Side-chain swaps in a nanobody against a nitrite and sulphite reductase domain

The surface this nanobody covers is made of a loop, the strands beside it and helices near the end of the target chain, with hydrophobic side chains lying among charged and polar ones. It belongs to the 4Fe-4S region of a nitrite and sulphite reductase from Bacillota.

Target sequence: MFKHLSPTPKTFIGYTISCTGKEFCNLAIVETKKKAKQVIEYLDSKIKLDTPIRIHFTGCPNSCGQKHIADISLQGALIKTDTSCDEAFTIWLGGTLNNTGKFAENLNLRVKSDSVHLVIEKIVLFFKNNKLENEVFNEFVSRIGIDEIKKNI

Starting nanobody: QVQLVESGGGLVQPGGSLRLSCAASGFTDYLLSMGWYRQAPGKQRELVARFREYIEPEYADSVKGRFTISGDNAKNTVYLQMNSLKPEDTAVYYCNADFYDGSRPLGTYSYWGQGTQVTVSS

Backbone model:
């Protein structure tokens, strides 16, 4: 009997997407491997869901089209002011792996990398508190709409 | 009751500067964001700038590079620094705050200030 070998299933599934060419790798502007671990561990510690959420991390602002297949995609960006240049992400929501789903949609916001886990937490809590029974994240994004999600974060 | 207290409007010459402030008080729900809208005579109210914690501020294209929004979360206050003012910036400026009531689905709602006049005259 393997009762002690049956841990709680993971809710948040994170992937980093690496550029495959040296020129694209030289253009990567946001660190992603440690960030992915930080974000996933933070969310796992804070939120329980009955459905998984896939989160992709890409460090290059010219990143490939892999963002369209994740529930939440983070694409590397910068926030520039007269006095600072901070690592950031743009956020894309509601992608799916199947050919009947929609591509992920852009929130059109830039979020500081140091705080991105807090913004993702807000998005996930909004989903948890407002989802229908058995509704998965990409269905929620399609039903509620990106503009409404943006108002609530 | 929620109150938004605006200050800092006035009369200024073209090229001048003003700093608006807006303090929110009297709320028990979560304060999501604060921002500034403006309305000139005969025109629709338009977004000028919006501040959300952790997120890059949003600006109307007509004010980018001249106006800067900032927040003091400890005081529930936002500021709008308006530089290089033009006659076209003449309007009533309204503070806006969005709140979230987590006890209701889609529980976002807004409050508005009374407005403060900004006049840029040559």
């Amino acid at each position: 009997m393997f009762k002690h070998l049956s841990p709680t299933p993971k809710t948040f599934i994170g992937y980093t997407i690496s550029c495959t060419g040296k020129e694209f790798c030289n253009l990567a502007i946001v660190e992603t491997k440690k960030k992915a671990k930080q974000v996933i561990e933070y969310l796992d510690s804070k939120i329980k869901l009955d459905t998984p959420i896939r989160i992709h991390f890409t460090g290059c602002p010219n990143s490939c089209g892999q963002k369209h297949i994740a529930d939440i995609s983070l694409q590397g960006a910068l926030i520039k002011t007269d006095t600072s240049c901070d690592e950031a992400f743009t956020i894309w929501l509601g992608g799916t792996l199947n050919n009947t789903g929609k591509f992920a949609e852009n929130l059109n916001l830039r979020v500081k990398s140091d705080s991105v886990h807090l913004v993702i937490e807000k998005i996930v809590l909004f989903f948890k508190n407002n989802k229908l029974e058995n509704e998965v994240f990409n269905e929620f994004v399609s039903r509620i709409g990106i503009d409404e999600i943006k108002k609530n974060i | 009751q929620v109150q938004l207290v605006e200050s800092g409007g006035g009369l200024v010459q073209p090229g001048g500067s003003l700093r608006l402030s807006c303090a929110a008080s009297g709320f028990t729900d979560y304060l999501l964001s604060m921002g500034w809208y403006r309305q000139a005579p005969g025109k629709q109210r338009e977004l000028v700038a919006r501040f959300r914690e952790y997120i890059e501020p949003e600006y109307a294209d007509s004010v980018k590079g001249r106006f800067t929004i900032s927040g003091d979360n400890a005081k529930n206050t936002v500021y709008l620094q308006m530089n290089s003012l033009k006659p076209e910036d003449t309007a009533v400026y309204y503070c806006n705050a969005d709140f979230y009531d987590g006890s209701r689905p889609l529980g976002t709602y807004s409050y508005w200030g009374q407005g403060t006049q900004v006049t840029v005259s040559s």

Residues are numbered sequentially along each chain, not by an antibody scheme. All structures and outcomes here are computed predictions, not measurements. Each candidate is made from the current lead and compared with it, beginning with the starting nanobody.

If the I55E variant were built, would it beat the current lead at binding the target?

Result: Probably not; it is predicted to fall far short. The binder's I55, in CDR2, rests against target L109 and V119, whereas the glutamate variant has no reliable placement on the target. The likely cost is putting a charge against hydrophobic side chains.

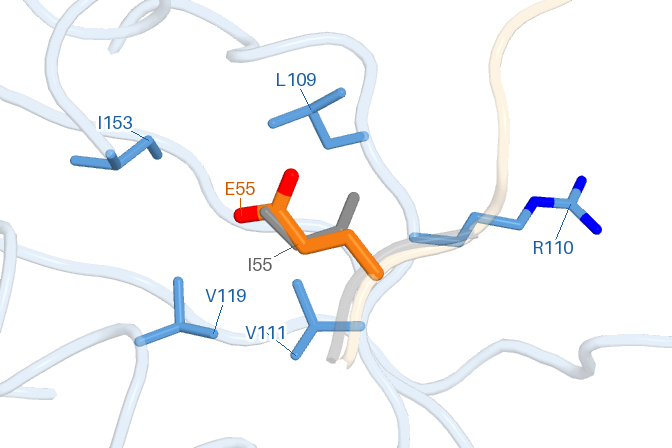
I55E overlaid on the earlier design's pose, with the old side chain gray, the new one orange, and target residues including L109, V111 and V119 blue. Throughout, dashed lines are the polar contacts of just the one model drawn; the text goes by what most predictions agree on, which may be fewer bonds.

Does T108A make this a better or a worse binder?

Result: A better binder, by prediction, and it becomes the current lead. In CDR3, T108 hydrogen-bonds to target N152. Alanine has a backbone hydrogen bond to that residue and also touches target K151. Elsewhere, binder I55 gains contact with target V111, and binder L106 with target E148. The smaller side chain may let CDR3 settle closer to the helix.

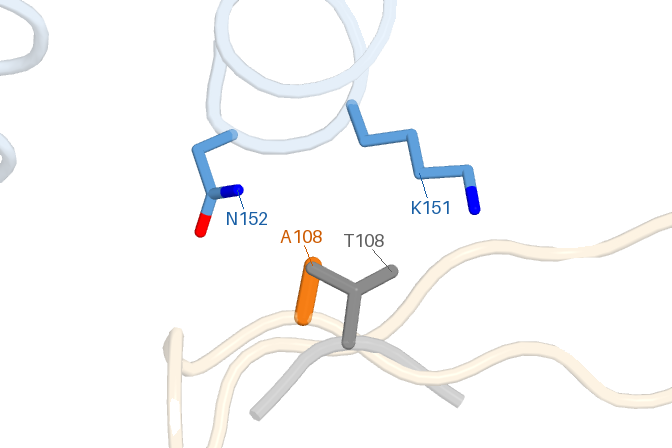
T108A beside target K151 and N152.

Does L106P weaken or strengthen the binder's association with the target?

Result: It weakens the modelled association. L106, in CDR3, lies against target F126 and E148 and makes backbone hydrogen bonds to N130 and N152. Proline keeps only the E148 contact, and a new one between binder Y100 and target F126 does not compensate. Proline's short reach and constrained backbone probably both contribute.

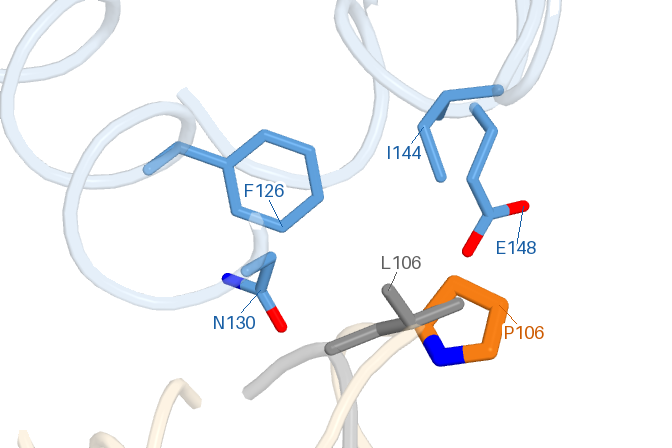
L106P with target F126, N130, I144 and E148.

Would an L32I candidate bind more tightly than the current lead?

Result: Probably not; it is expected to fall short. At this CDR1 position both leucine and isoleucine touch target N152 and I153, so the local contacts do not explain the drop. Binder L106 does lose contact with target E148, which suggests that branching nearer the backbone disturbs the fit elsewhere.

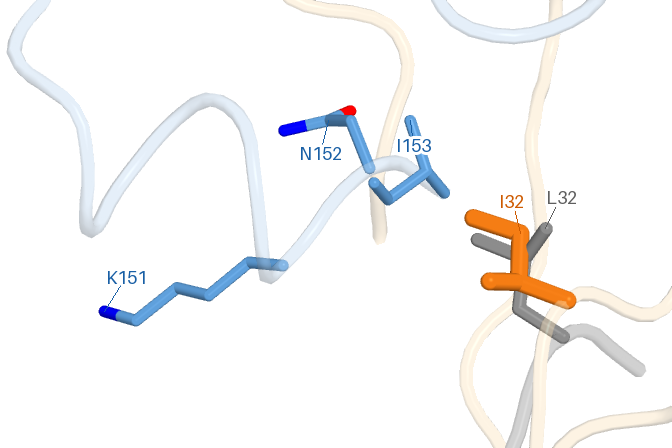
L32I near target K151, N152 and I153.

Is the nanobody a better or a worse binder with D98Y?

Result: A better one in the prediction, so D98Y joins T108A in the current lead. D98, in CDR3, only grazes target K151, while tyrosine packs against it. Aspartate might seem the natural partner for lysine, but lysine also has a long hydrocarbon stem, and an aromatic ring may make better use of it.

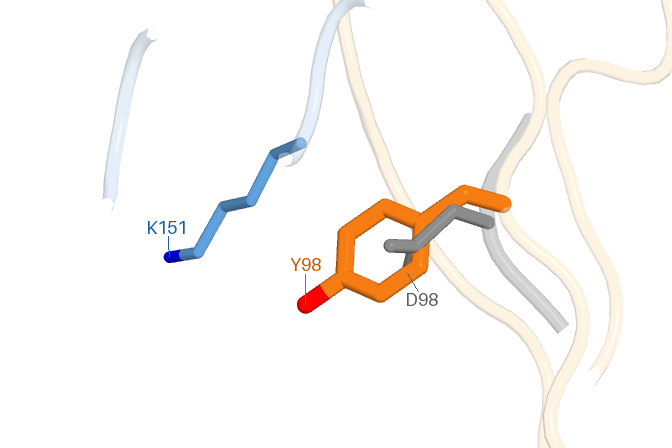
D98Y beside target K151.

Does I55V loosen or tighten the binder's hold on the target?

Result: Neither; predicted binding is about the same, and the current lead keeps I55. Isoleucine reaches target L109, V111 and V119, while the shorter valine reaches only L109. Set beside the glutamate result, this suggests that hydrophobic character matters more here than the full reach of the side chain.

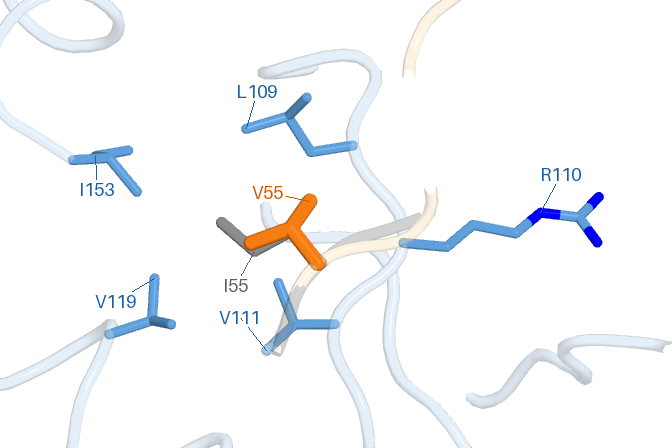
I55V among target L109, V111 and V119.

With Y98 now in place, would L106P beat the current lead?

Result: Probably not; its computed binding is again weaker. Binder L106 contacts target F126, N130 and E148, with backbone hydrogen bonds to N130 and N152. Proline only brushes these residues. Binder A108 gains packing against target N152, apparently too little to replace what leucine supplies.

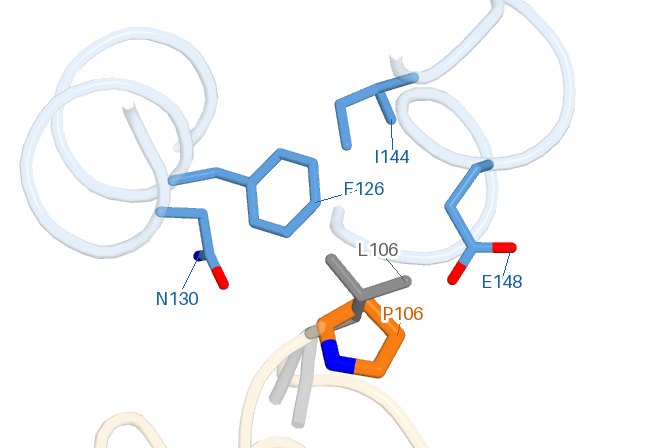
L106P facing target F126, N130, I144 and E148.

Does L32Y turn the current lead into a better or a worse binder?

Result: A far worse binder, as modelled. Binder L32 sits against N152 and I153 at the very end of the target chain, and with tyrosine no dependable bound arrangement emerges. The long, hydroxyl-tipped ring may not fit the space that leucine occupies.

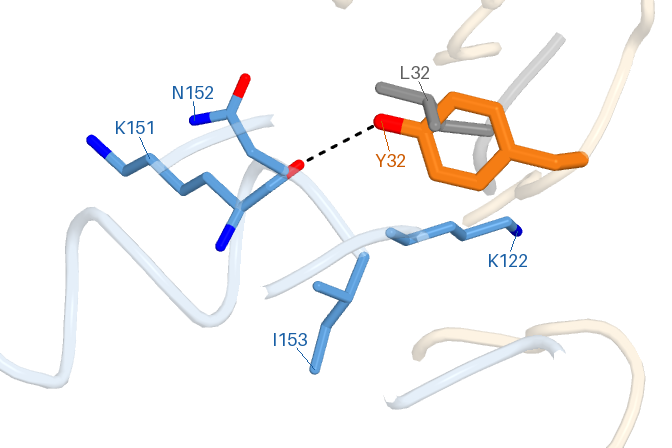
L32Y with target K122, K151, N152 and I153.

Is the association weaker or stronger with L32E?

Result: Far weaker, by prediction. The glutamate variant cannot be placed with confidence, so there are no new contacts to compare with leucine's packing on target N152 and I153. Glutamate is near leucine in size, which points to its charge as the likelier problem, despite the target's nearby lysines.

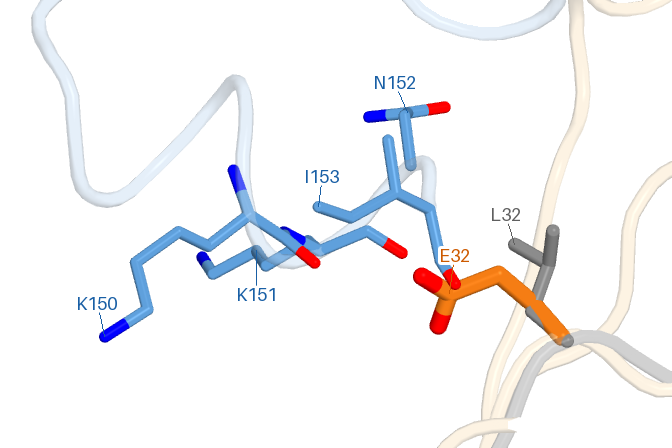
L32E overlaid on the earlier design's pose, near target K150, K151, N152 and I153.

Assuming L32F were built, would it outdo the current lead?

Result: Probably not; it is predicted to fall short, though by less than tyrosine or glutamate. Phenylalanine keeps leucine's contacts with target N152 and I153 and adds K151. However, binder L106 loses its packing against target F126, N130 and E148. The larger ring seems to gain its local contact at the expense of CDR3.

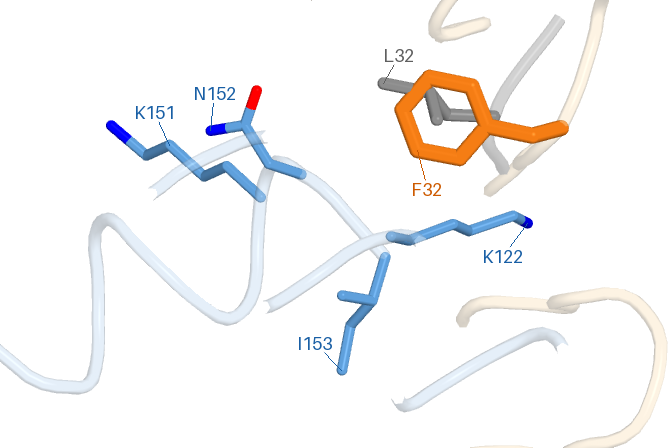
L32F with target K122, K151, N152 and I153.

Does E56Y give a better or a worse binder?

Result: A better binder in the model, and the swap is carried forward with T108A and D98Y. E56, in CDR2, touches target I79 and R110, forming both a salt bridge and a backbone-to-backbone hydrogen bond with R110. Tyrosine gives up the salt bridge, keeps the rest, spreads onto target A88, V111 and K112, and hydrogen-bonds to D86.

Other binder residues gain contacts too: R52 with target L109, Y54 with target V119, and A108 with target N152. A broad ring with a polar tip appears well suited to spanning the target's loop and adjacent strands.

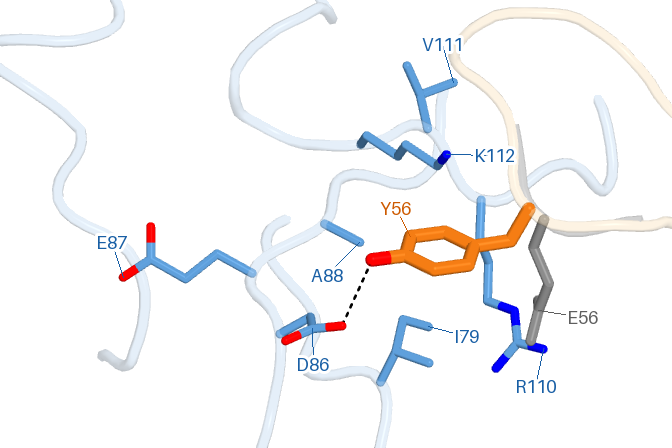
E56Y among target I79, D86, A88, R110, V111 and K112.

Does Y54M weaken or strengthen the association?

Result: It greatly weakens the predicted association. Y54, in CDR2, lies against target S115, L118 and V119 while its backbone hydrogen-bonds to that of K112. With methionine, the binder's position becomes uncertain. Methionine could in principle make the same backbone bond, so the flat, rigid ring may be what steadies this part of the interface.

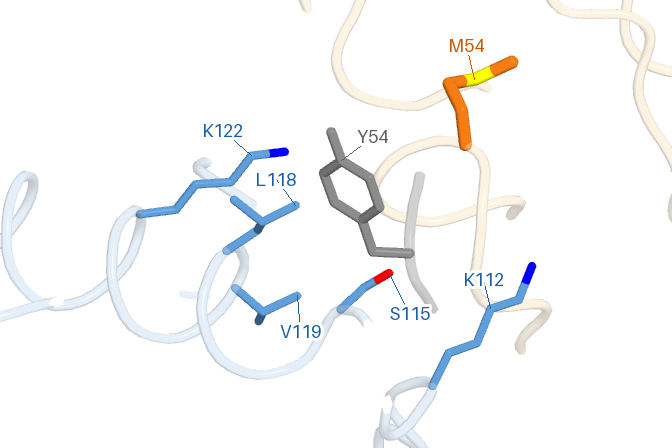
Y54M overlaid on the earlier design's pose, near target K112, S115, L118 and V119.

Would an I55D candidate bind better than the current lead?

Result: Probably not; it is expected to be far worse. Isoleucine nestles among target L109, V111 and V119, and aspartate leaves no trustworthy model of the complex. With valine tolerated and both acidic residues heavily penalized, this hydrophobic patch appears to reject negative charge.

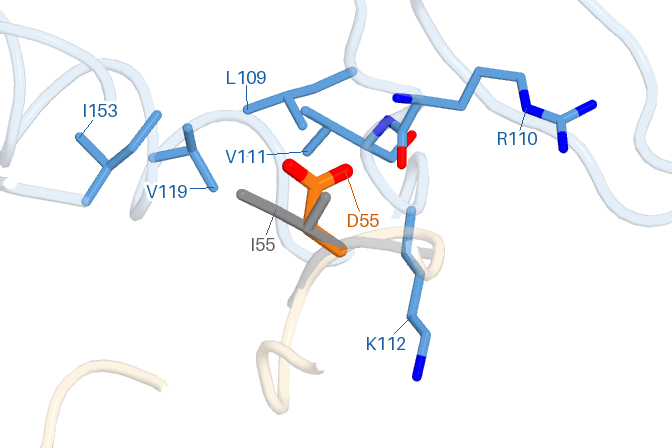
I55D overlaid on the earlier design's pose, near target L109, V111 and V119.

Now that the binder carries Y56, does L106P make it better or worse?

Result: Worse, according to the prediction. Leucine packs against target F126, N130 and E148 and has a backbone hydrogen bond to N152. Proline makes only glancing contact with F126, N130 and N152, and binder A108 loses its packing on target K151. Gains elsewhere do not seem to make this leucine dispensable.

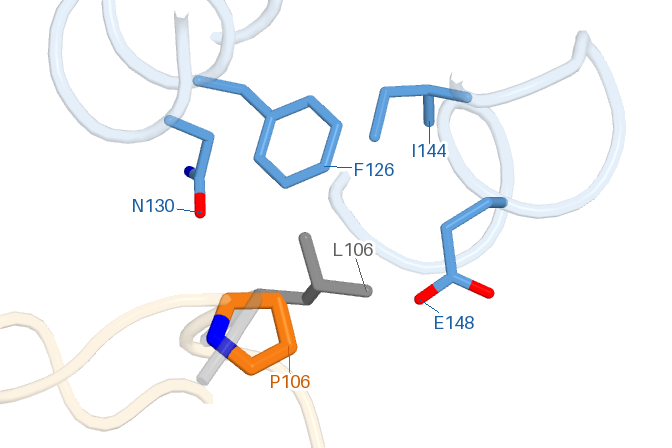
L106P beside target F126, N130, I144 and E148.

Does Y56D loosen or tighten the complex?

Result: It loosens the modelled complex. Aspartate retains contact with target I79 and R110, including the backbone hydrogen bond to R110. It loses tyrosine's packing on target A88, V111 and K112 and the hydrogen bond to D86. This supports the idea that tyrosine's reach is its advantage over either acidic residue.

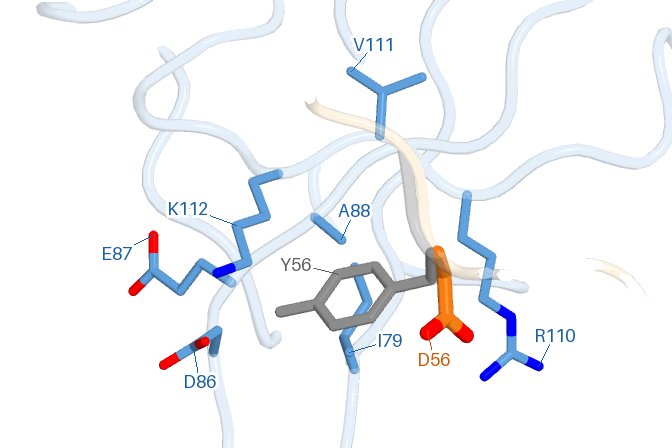
Y56D among target I79, D86, A88, R110, V111 and K112.

If R52Y were built, would it beat the current lead at binding?

Result: Probably not; it is predicted to fall far behind. R52, in CDR2, touches both target L109 and I153. Tyrosine keeps only L109, the binder shifts on the target, and binder Y54 loses contact with target V119. Arginine's long, flexible chain may fit a gap that a rigid ring cannot.

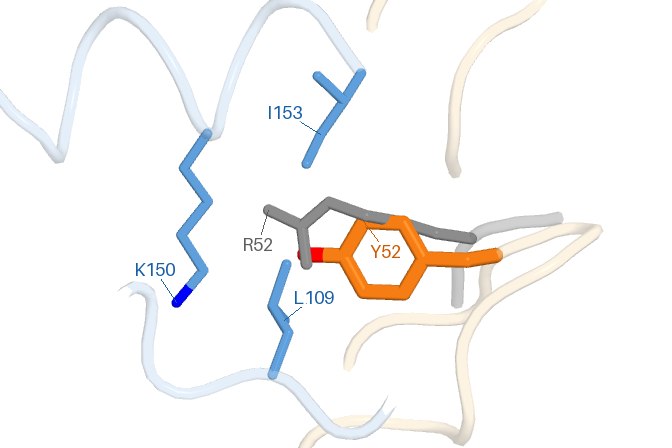
R52Y near target L109, K150 and I153.

The best design overall is E56Y/D98Y/T108A. It has a confidently modelled interface and is predicted to bind far better than the starting nanobody.

Final sequence: QVQLVESGGGLVQPGGSLRLSCAASGFTDYLLSMGWYRQAPGKQRELVARFREYIYPEYADSVKGRFTISGDNAKNTVYLQMNSLKPEDTAVYYCNAYFYDGSRPLGAYSYWGQGTQVTVSS

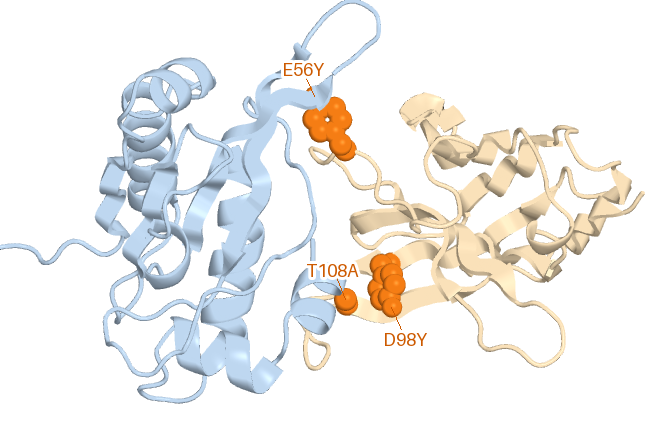
The whole final complex, with the target pale blue, the binder pale orange and the E56Y/D98Y/T108A side chains as orange spheres.

The predictions favor a binder whose CDR2 pairs its backbone with target R110 and K112 and covers the hydrophobic surface around them. On the binder, that means tyrosine at 54 against the helix, isoleucine or valine at 55, and tyrosine at 56 reaching to target D86. Arginine is preferred to tyrosine at 52. Binder E58 touches target L109 and forms a salt bridge with K150, though no swap tests its importance.

Against the target's terminal helices, the predictions favor leucine at binder positions 32 and 106, tyrosine at 98 alongside target K151, and a small alanine at 108. They disfavor acidic side chains at 32, 55 and 56, isoleucine or aromatic rings at 32, methionine at 54 and proline at 106. Although this surface carries many positive charges, well-fitted packing fares better than an opposite charge wherever the two are compared.